# A nanobody against a family 9 glycosyltransferase

The surface covered by this nanobody consisted of one face of a helix, with neighbouring strands and loops, on a glycosyltransferase family 9 protein from Xanthomonadaceae. The sequence used may represent a single domain of that protein.

Target: MIFDLRGGHLGDVMLAMPAMRVGDGVIVAEQHRIPGLDVTWLDAGKGVQSRHAPGLHMTKAWTLAVGREPIKHRLLPRERKLLLVIAPDVDAKERQWDKWGALRNALPGAVWITGRVSRRMWMWVLNAAHTVICPDTGTAHMADALGARVIGLYGRTFQQYAPTWDSSHCIARDRVTDICVEDVLERLHV

Starting nanobody: EVQLLESGGGLVQPGGSLRLSCAASGRTISDGFLAWFRQAPGKERELVSEIYSGVPPDYADSVKGRFTISRDNSKNTLYLQMNSLKPEDTAVYYCNAVYLETNAILEYWGQGTLVTVSS

The predicted pose of the binder on its target:
């Protein structure tokens, strides 16, 4: 099977990954390729595309498109050394949360990933985390795939882009800025 | 206290080879995320190569096929084998180690070793 993910980002690759198998091909730009996934990375060709529809989760869209059940891939050996990781960065304005400063003050023991780190460093830190707090980004999907508990901060896109394996700790509101710090703290202690 | 001590830099002709070493003390390198960085005159520091237990090493595109990162846990030492050196590889090379604790990411840097590739 060849997956056509041209124009997609890392999060789109992550959402398609449960439909992938060893030996499949994936067409995507090099910066969005996943270290440790046993597929053939391709620059060009013909492949399967998924449908986009409101209310259709993107992993489900892929599993329907290829006629497969979702599977969980092991990307890294399990290692847990960090209690809590916060990864606040997101480019899209509508996904930016405005209360990160207040959250930092409330959680002095959390470890923050900000700025530019290598893809491998980023995966290494997420693989070590028990819990990850982040916006609706590739971080939510990578942390979920690595088995961390994900407190994802979502607006109206939650139905399409929720973590595939465990979305039960995520917070979704009409706008991401409607999420308050107390919502996050409550999820952390459940 | 963790210390990183680089060695092996020097002057070499284009096409030559050097091996950089980073001897660590105070903590084992097997627990860390290890990297080599370099900084050429007038440029920002850039990642050259990185290694973490459980995955293959990674390399900057400019050094792939010419440089090899490795480690010897028994000597607590990180290495960078540099082959087919070019003038563009001229830089100060830095050893970097990152460790995870329950509530902290701890980062350590060496002082650097100069590599000059010149006729």
């Amino acid at each position: 099977m060849i997956f056509d993910l041209r124009g997609g980002h890392l999060g789109d690759v992550m959402l398609a990954m449960p439909a992938m198998r060893v030996g499949d091909g994936v067409i995507v730009a090099e910066q969005h390729r996943i270290p440790g996934l046993d597929v053939t990375w391709l620059d060009a060709g013909k492949g399967v595309q998924s449908r986009h529809a409101p209310g259709l989760h993107m992993t489900k869209a892929w599993t329907l498109a290829v006629g497969r059940e979702p599977i969980k891939h092991r990307l890294l050996p399990r290692e847990r050394k960090l209690l809590l990781v916060i990864a606040p960065d997101v480019d899209a304005k509508e996904r930016q949360w405005d209360k990160w400063g207040a959250l930092r003050n409330a959680l002095p023991g959390a470890v923050w990933i900000t700025g530019r780190v290598s893809r491998r460093m980023w995966m290494w830190v997420l693989n070590a985390a028990h819990t990850v707090i982040c916006p609706d980004t590739g971080t939510a999907h990578m942390a979920d795939a690595l088995g961390a508990r994900v407190i994802g901060l979502y607006g109206r896109t939650f139905q399409q882009y929720a973590p595939t394996w465990d979305s039960s700790h995520c917070i979704a509101r009409d706008r991401v800025t409607d999420i308050c710090v107390e919502d996050v703290l409550e999820r952390l202690h459940v | 206290e963790v210390q990183l001590l680089e060695s092996g830099g020097g002057l070499v002709q284009p096409g030559g080879s050097l091996r950089l070493s980073c001897a660590a003390s105070g903590r084992t390198i097997s627990d860390g995320f290890l990297a080599w960085f370099r900084q050429a005159p007038g440029k920002e520091r850039e990642l050259v190569s990185e290694i973490y237990s459980g995955v293959p090493p990674d390399y900057a595109d400019s050094v792939k096929g010419r440089f090899t990162i490795s480690r010897d846990n028994s000597k607590n030492t990180l290495y960078l084998q540099m082959n087919s050196l070019k003038p563009e590889d001229t830089a100060v090379y830095y050893c970097n180690a990152v460790y995870l604790e329950t509530n902290a990411i701890l980062e350590y840097w060496g002082q650097g070793t100069l590599v000059t590739v010149s006729s």

All structures were computed, and every effect on binding was judged from a modelled interface, not measured. Residues are numbered sequentially along each chain, not by an antibody convention.

At the outset, the nanobody's Phe33 (CDR1), Tyr52 (CDR2), and Val98 and Leu100 (CDR3) surrounded Trp124 of the target helix. Glu50, Pro56 and Asp58 of CDR2 met the target's Arg120, while the CDR3 backbone hydrogen-bonded to its Lys81 and Leu83. Each mutant was built on, and compared with, the best design so far, called the template.

## Phe33Ser and Glu50Tyr

The Phe33Ser, Glu50Tyr mutant was predicted to bind far worse, and no reliable complex emerged. Phe33 had rested against the target's Arg120, Met121 and Trp124, while Glu50 had hydrogen-bonded to Ser118 and touched Arg120. Losing both an aromatic ring and a negative charge near the arginine plausibly undermined the site.

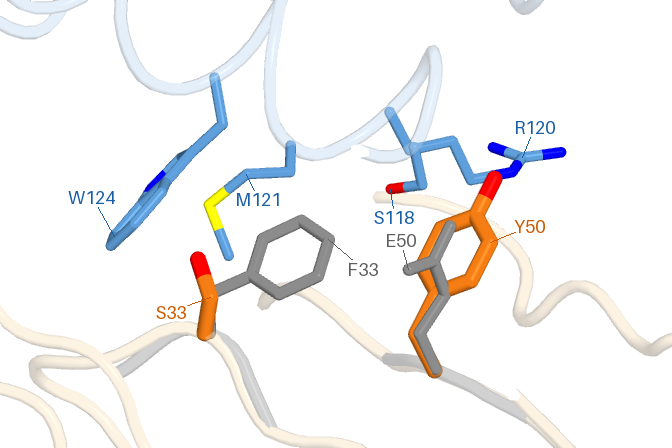
Phe33Ser and Glu50Tyr laid onto the template's pose, with old side chains gray, new ones orange, and target Ser118, Arg120, Met121 and Trp124 blue. Here and below, any dashes link polar atoms that lie close in one sampled model; a bond that most other predictions lack is treated as absent in the text.

## Leu100Ser, Glu101Met and Thr102Met

With Leu100Ser, Glu101Met and Thr102Met in CDR3, predicted binding fell sharply and the nanobody's placement became uncertain. Leu100 had lain against the target's Leu82 and Trp124, Thr102 had supplied the backbone bonds to Lys81 and Leu83, and Glu101 had been peripheral. A small, polar serine probably could not replace leucine on this oily surface.

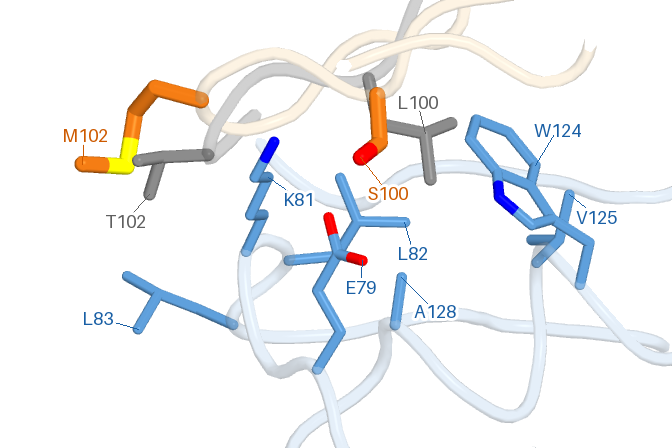
Leu100Ser and Thr102Met near target Lys81, Leu82, Leu83 and Trp124.

## Glu50Tyr and Leu100Met

Applied to the template, Glu50Tyr and Leu100Met were predicted to be highly detrimental, again yielding no dependable pose. Tyrosine removed the carboxylate beside the target's Ser118 and Arg120, and methionine replaced the branched side chain on Leu82 and Trp124 with a flexible one. Either could have been responsible.

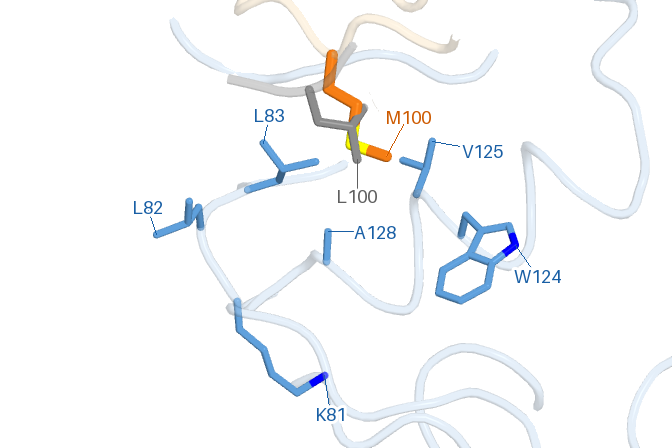
Leu100Met near target Leu82, Leu83 and Trp124.

## Pro56Ser, Asp58Ser and Val98Ile

The mutant carrying Pro56Ser, Asp58Ser and Val98Ile was expected to bind much less well. Ser56 kept the backbone hydrogen bond to the target's Arg120, and Ile98 still met Met121 and Trp124. The evident loss was Asp58's salt bridge to Arg120, although giving up proline's rigidity or crowding position 98 may also have mattered.

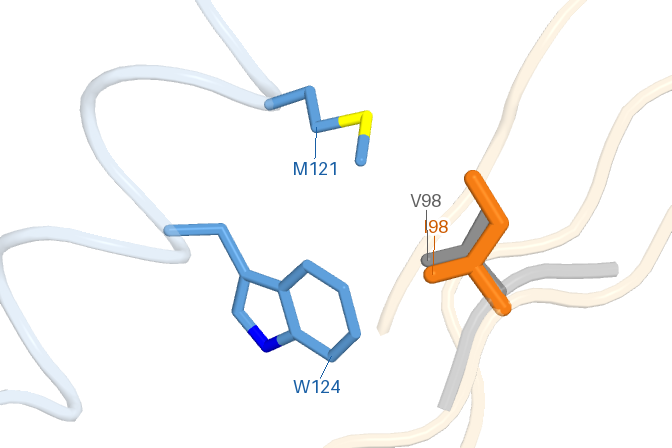
Val98Ile beside target Met121 and Trp124.

## Pro56Trp and Asp58Glu

With Pro56Trp and Asp58Glu, predicted binding weakened. Glu58 preserved the salt bridge to the target's Arg120, but Trp56 leaned on Gly36 and lost the backbone bond to the arginine. The nanobody's Glu50 also stopped packing against Arg120, and Thr102 lost its bond to Leu83, suggesting that the bulkier residues had shifted the fit.

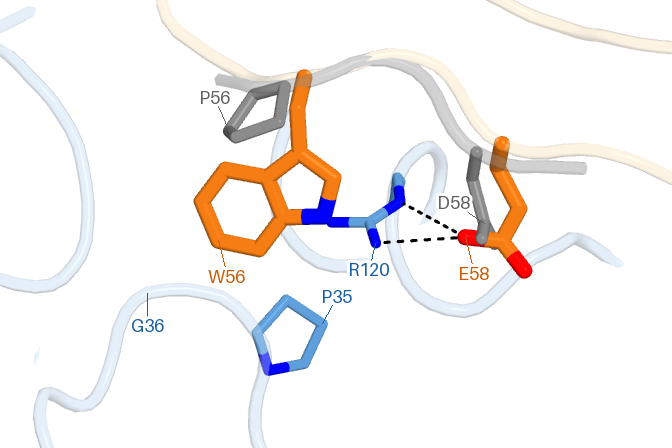
Pro56Trp and Asp58Glu near target Pro35, Gly36 and Arg120.

## Gly32Met, Val98Leu and Glu101Gln

Together, Gly32Met, Val98Leu and Glu101Gln were predicted to be severely damaging. Met32 gave up glycine's faint contact with the target's Trp124, Leu98 kept Met121 and Trp124, and Gln101 stayed peripheral. Thr102 lost its backbone bond to target Leu83, but new contacts appeared elsewhere, leaving the size of the decline unexplained.

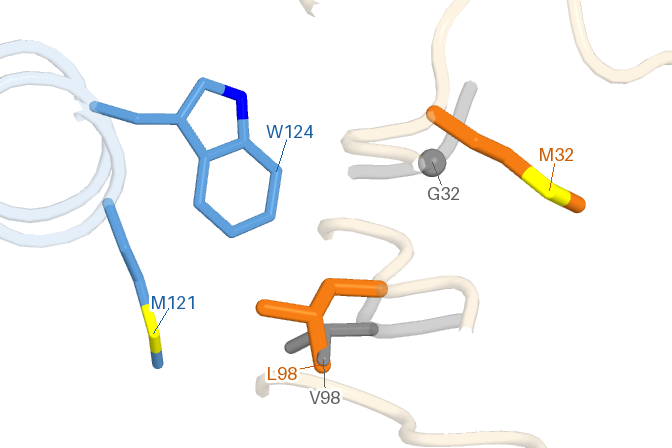
Val98Leu and Gly32Met near target Met121 and Trp124.

## Phe33Gly and Tyr52Gly

The Phe33Gly, Tyr52Gly mutant bound far worse in the model. Gly33 only grazed the target's Met121 and Trp124, and Gly52 lost tyrosine's packing on Trp124 and its hydrogen bonds to Glu79 and Trp124. Removing both side chains presumably left much of the tryptophan uncovered and loosened the loops.

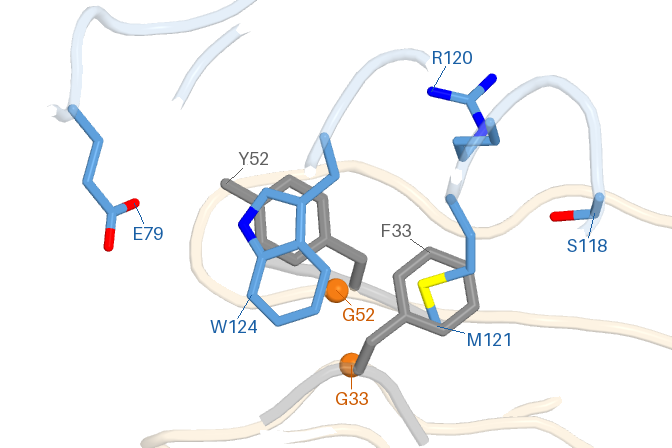
Phe33Gly and Tyr52Gly near target Glu79, Arg120, Met121 and Trp124.

## Leu100Pro and Glu101Ala

With Leu100Pro and Glu101Ala, predicted binding dropped steeply, and no convincing complex formed. Glu101 had only brushed the target's Lys81 and Leu82, so suspicion fell on proline, which lacks leucine's reach toward Leu82 and Trp124 and could have distorted CDR3.

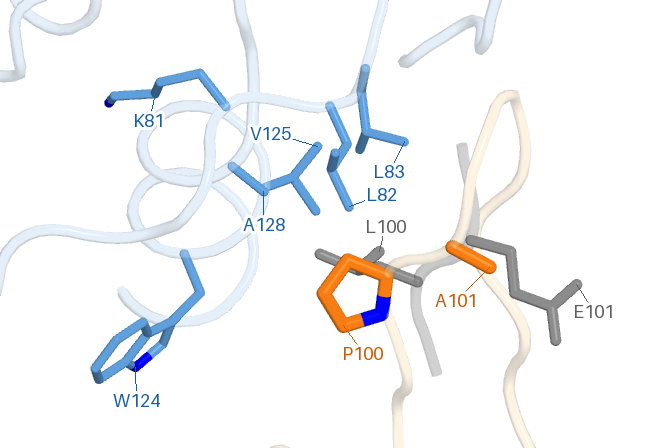
Leu100Pro and Glu101Ala near target Lys81, Leu82 and Trp124.

## Gly54Val, Asp58Lys and Tyr99Ile

Applied together, Gly54Val, Asp58Lys and Tyr99Ile were predicted to be roughly neutral, and the template was kept. Val54 settled against the target's Pro77, while Ile99 lost a marginal contact with Trp124. Lys58 could not form a salt bridge with Arg120, but the nanobody's Glu50 took over that role, giving up its bond to Ser118, and Asp31 paired with target Lys81. These new pairs may have offset the charge reversal.

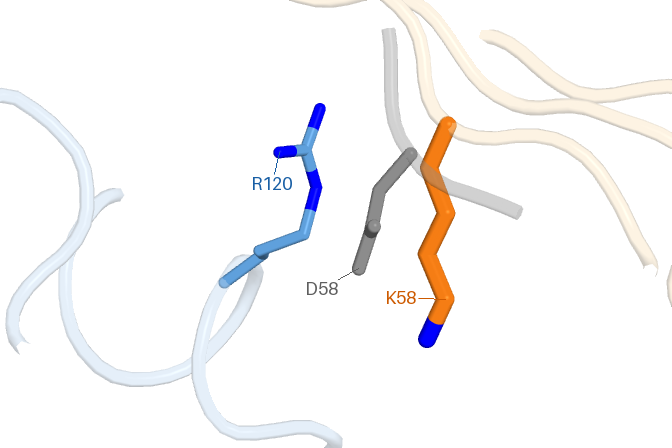
Asp58Lys beside target Arg120.

## Gly32Glu, Phe33Leu and Gly54Glu

The mutant combining Gly32Glu, Phe33Leu and Gly54Glu was predicted to bind much more weakly. Both glutamates made only glancing contact, while Leu33 retained the target's Met121 and Trp124 but no longer reached Arg120. Hydrogen bonds from Glu50 to target Ser118 and from Pro56 to Arg120 also vanished, as did Leu100's contact with Leu82. The phenyl ring may have helped hold the arginine in place.

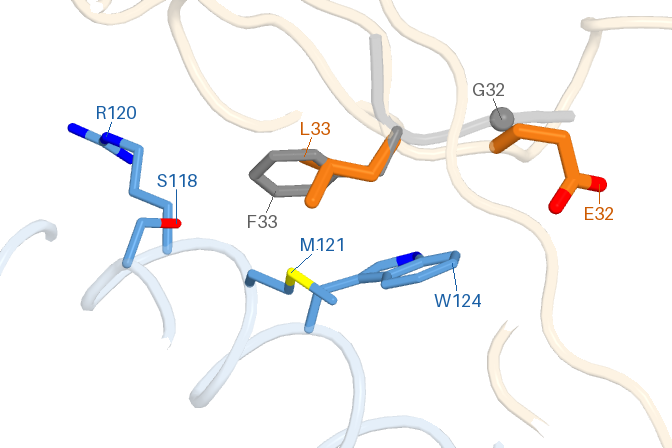
Phe33Leu and Gly32Glu near target Ser118, Arg120, Met121 and Trp124.

## Tyr52Val and Val55Leu

With Tyr52Val and Val55Leu in CDR2, predicted binding improved, and this mutant became the template. Val52 still packed against the target's Trp124, despite losing tyrosine's hydrogen bonds. Where Val55 had only skimmed Leu76 and Arg120, the longer leucine nestled among Pro35, Leu76, Arg120 and Met123. Filling this largely nonpolar recess was a likely source of the gain, though neither substitution was tested alone.

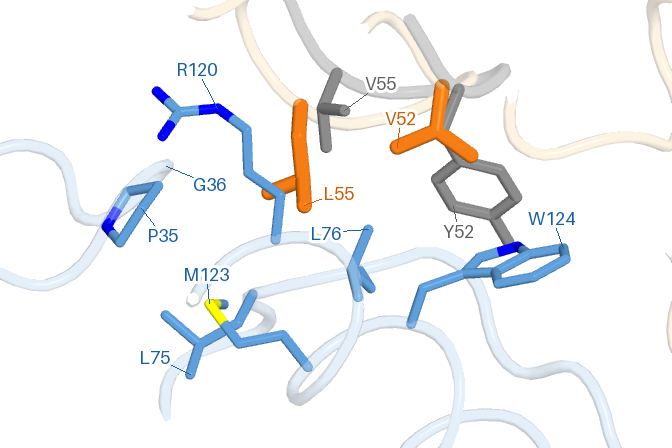
Val55Leu and Tyr52Val near target Pro35, Leu76, Arg120, Met123 and Trp124.

## Leu55Tyr and Ala104Arg

On the new template, Leu55Tyr and Ala104Arg were predicted to be detrimental. Tyr55 gained packing and a hydrogen bond with the target's Trp124, the latter to its backbone, but left Pro35 and Met123. Arg104 in CDR3 stayed marginal, while the bond to target Leu83 passed from Thr102 to Asn103. The flat, polar-tipped ring seemed to suit the recess less well than leucine.

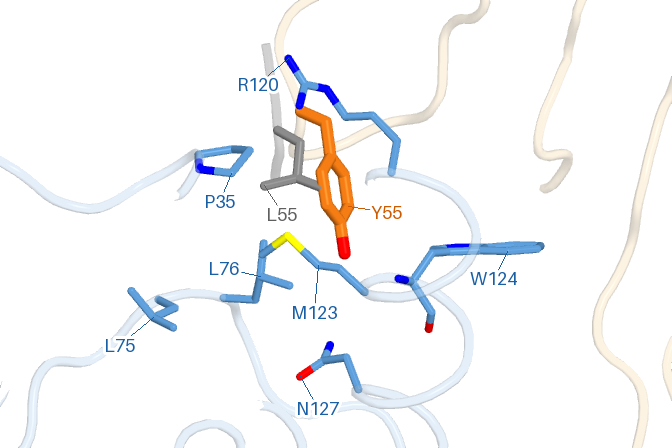
Leu55Tyr near target Pro35, Leu76, Arg120, Met123 and Trp124.

## Gly32Ala, Tyr99Trp and Leu100Ile

The Gly32Ala, Tyr99Trp, Leu100Ile mutant was predicted to bind better and became the template. Ala32 and Trp99, like their predecessors, hardly met the target's Trp124. Ile100 kept Leu82 and Trp124 but traded Lys81 for Leu83 and Ala128. Nearby, Ile105 gained contact with target Leu83, and a backbone bond from Asn103 to Leu82 replaced that from Thr102 to Leu83. Isoleucine's shape may have seated CDR3 more snugly, although the other substitutions could have helped by steadying the loops.

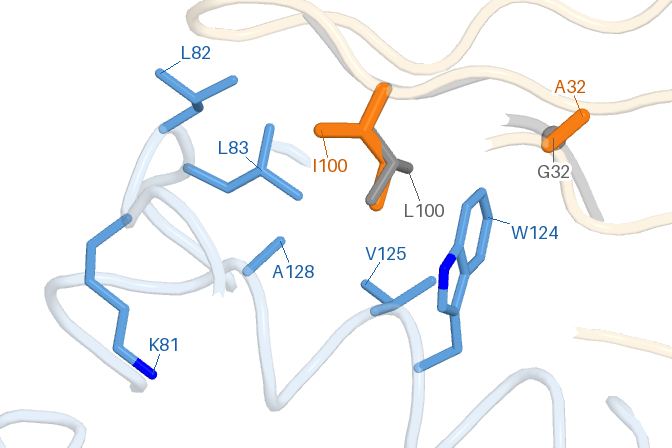
Leu100Ile and Gly32Ala near target Leu82, Leu83, Trp124 and Ala128.

## Gly54Glu and Ile100Phe

With Gly54Glu and Ile100Phe, predicted binding deteriorated greatly, leaving no trustworthy pose. Phenylalanine may have been too large for the space among the target's Leu82, Leu83, Trp124 and Ala128. Glutamate also introduced a charge where glycine had skirted the nonpolar Leu75, Leu76 and Pro77.

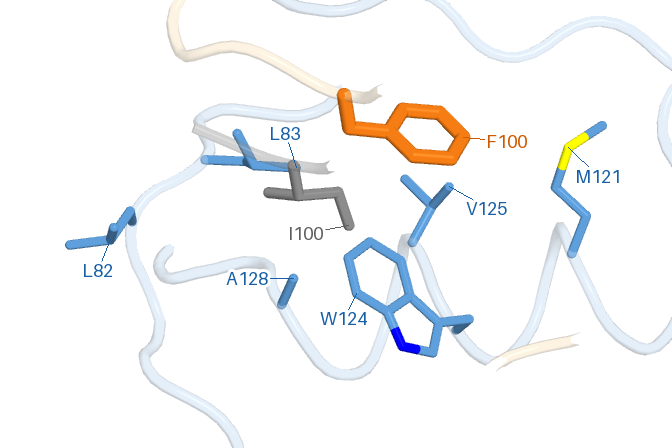
Ile100Phe near target Leu82, Leu83, Trp124 and Ala128.

## Phe33Met and Leu55Phe

Applied to the template, Phe33Met and Leu55Phe were predicted to be strongly unfavorable. Met33 kept the target's Arg120, Met121 and Trp124, and Phe55 occupied the recess, touching Met123 as well. The local contacts thus explained little, but Ile100 and Ile105 both left target Leu83, and Asn103's backbone bond moved from Leu82 to Lys81, suggesting that CDR3 had slipped.

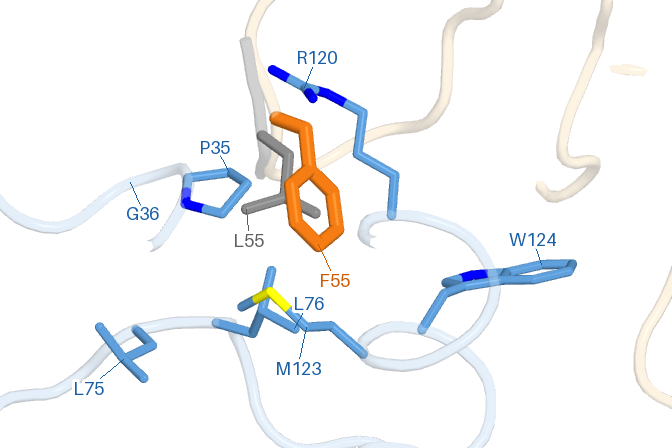
Leu55Phe near target Pro35, Leu76, Arg120 and Met123.

## Phe33Met and Ile100Leu

The Phe33Met, Ile100Leu mutant was expected to bind worse. Met33 again kept phenylalanine's partners, while Leu100 exchanged the target's Leu83 and Ala128 for Lys81 and Val125. Ile105 left Leu83, and Asn103 lost its bond to Leu82. This partial return to the earlier CDR3 arrangement was consistent with a preference for isoleucine, though Met33 may have contributed.

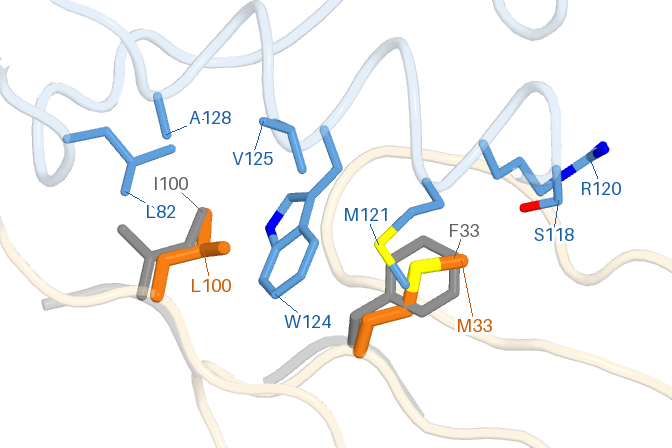
Ile100Leu and Phe33Met near target Leu82, Arg120, Trp124, Val125 and Ala128.

## Gly54Phe and Pro56Ala

With Gly54Phe and Pro56Ala, predicted binding declined. Phe54 rested on the target's Pro77, and Ala56 kept the backbone bond to Arg120. However, Ile100 and Ile105 lost target Leu83, and the framework's Asp61 approached the like-charged target Glu30. Reshaping CDR2 may have tilted the whole nanobody.

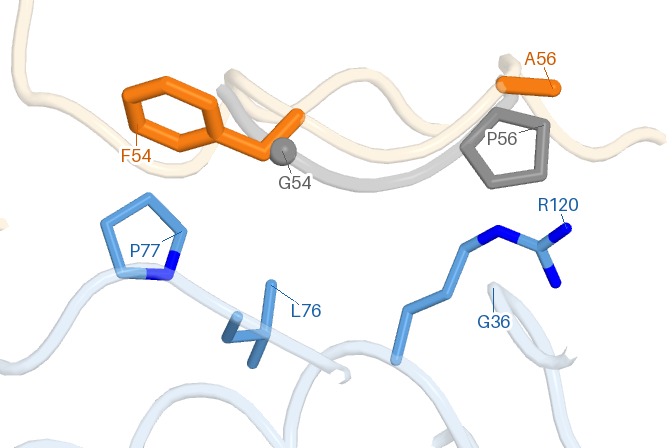
Gly54Phe and Pro56Ala near target Gly36, Leu76, Pro77 and Arg120.

## The resulting design

The best design carried Gly32Ala, Tyr52Val, Val55Leu, Tyr99Trp and Leu100Ile. It had a confidently modelled interface and was predicted to bind far better than the starting nanobody.

Final nanobody: EVQLLESGGGLVQPGGSLRLSCAASGRTISDAFLAWFRQAPGKERELVSEIVSGLPPDYADSVKGRFTISRDNSKNTLYLQMNSLKPEDTAVYYCNAVWIETNAILEYWGQGTLVTVSS

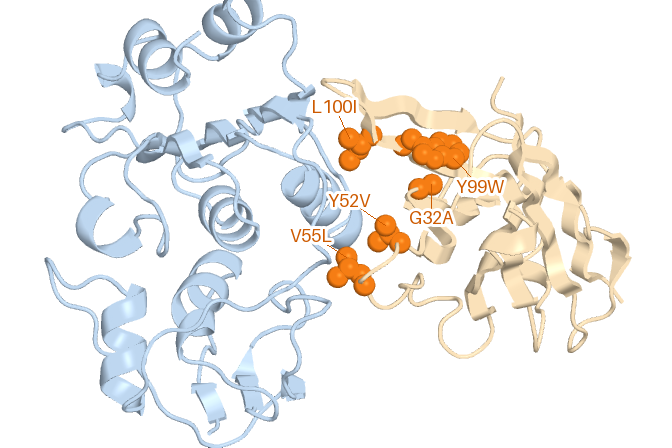
The final complex, with the target pale blue, the nanobody pale orange and the substituted side chains as orange spheres.

## What the target favored

Because substitutions always came in groups, individual preferences remain inferences. The predictions favored nonpolar side chains around the target's Trp124: phenylalanine at binder position 33, valine at 52 and 98, and isoleucine at 100. Leucine at 55 suited the recess by target Pro35 and Leu76, while Ile105 covered Leu83, Val111 and Val125 and Asn103's backbone bonded to Leu82. Target Arg120 was best served by an acidic partner, from Asp58 or Glu50, and by the backbone bond from Pro56.

The predictions disfavored mutants that replaced Phe33 or Pro56, enlarged Val98, or put tyrosine at 50, glutamate at 54 or an aromatic ring at 55. At 100, polar, flexible, aromatic and proline residues all accompanied large losses. Overall, the favored designs covered the helix with well-fitted hydrophobic side chains while keeping CDR3 seated against the target's Leu82 and Leu83.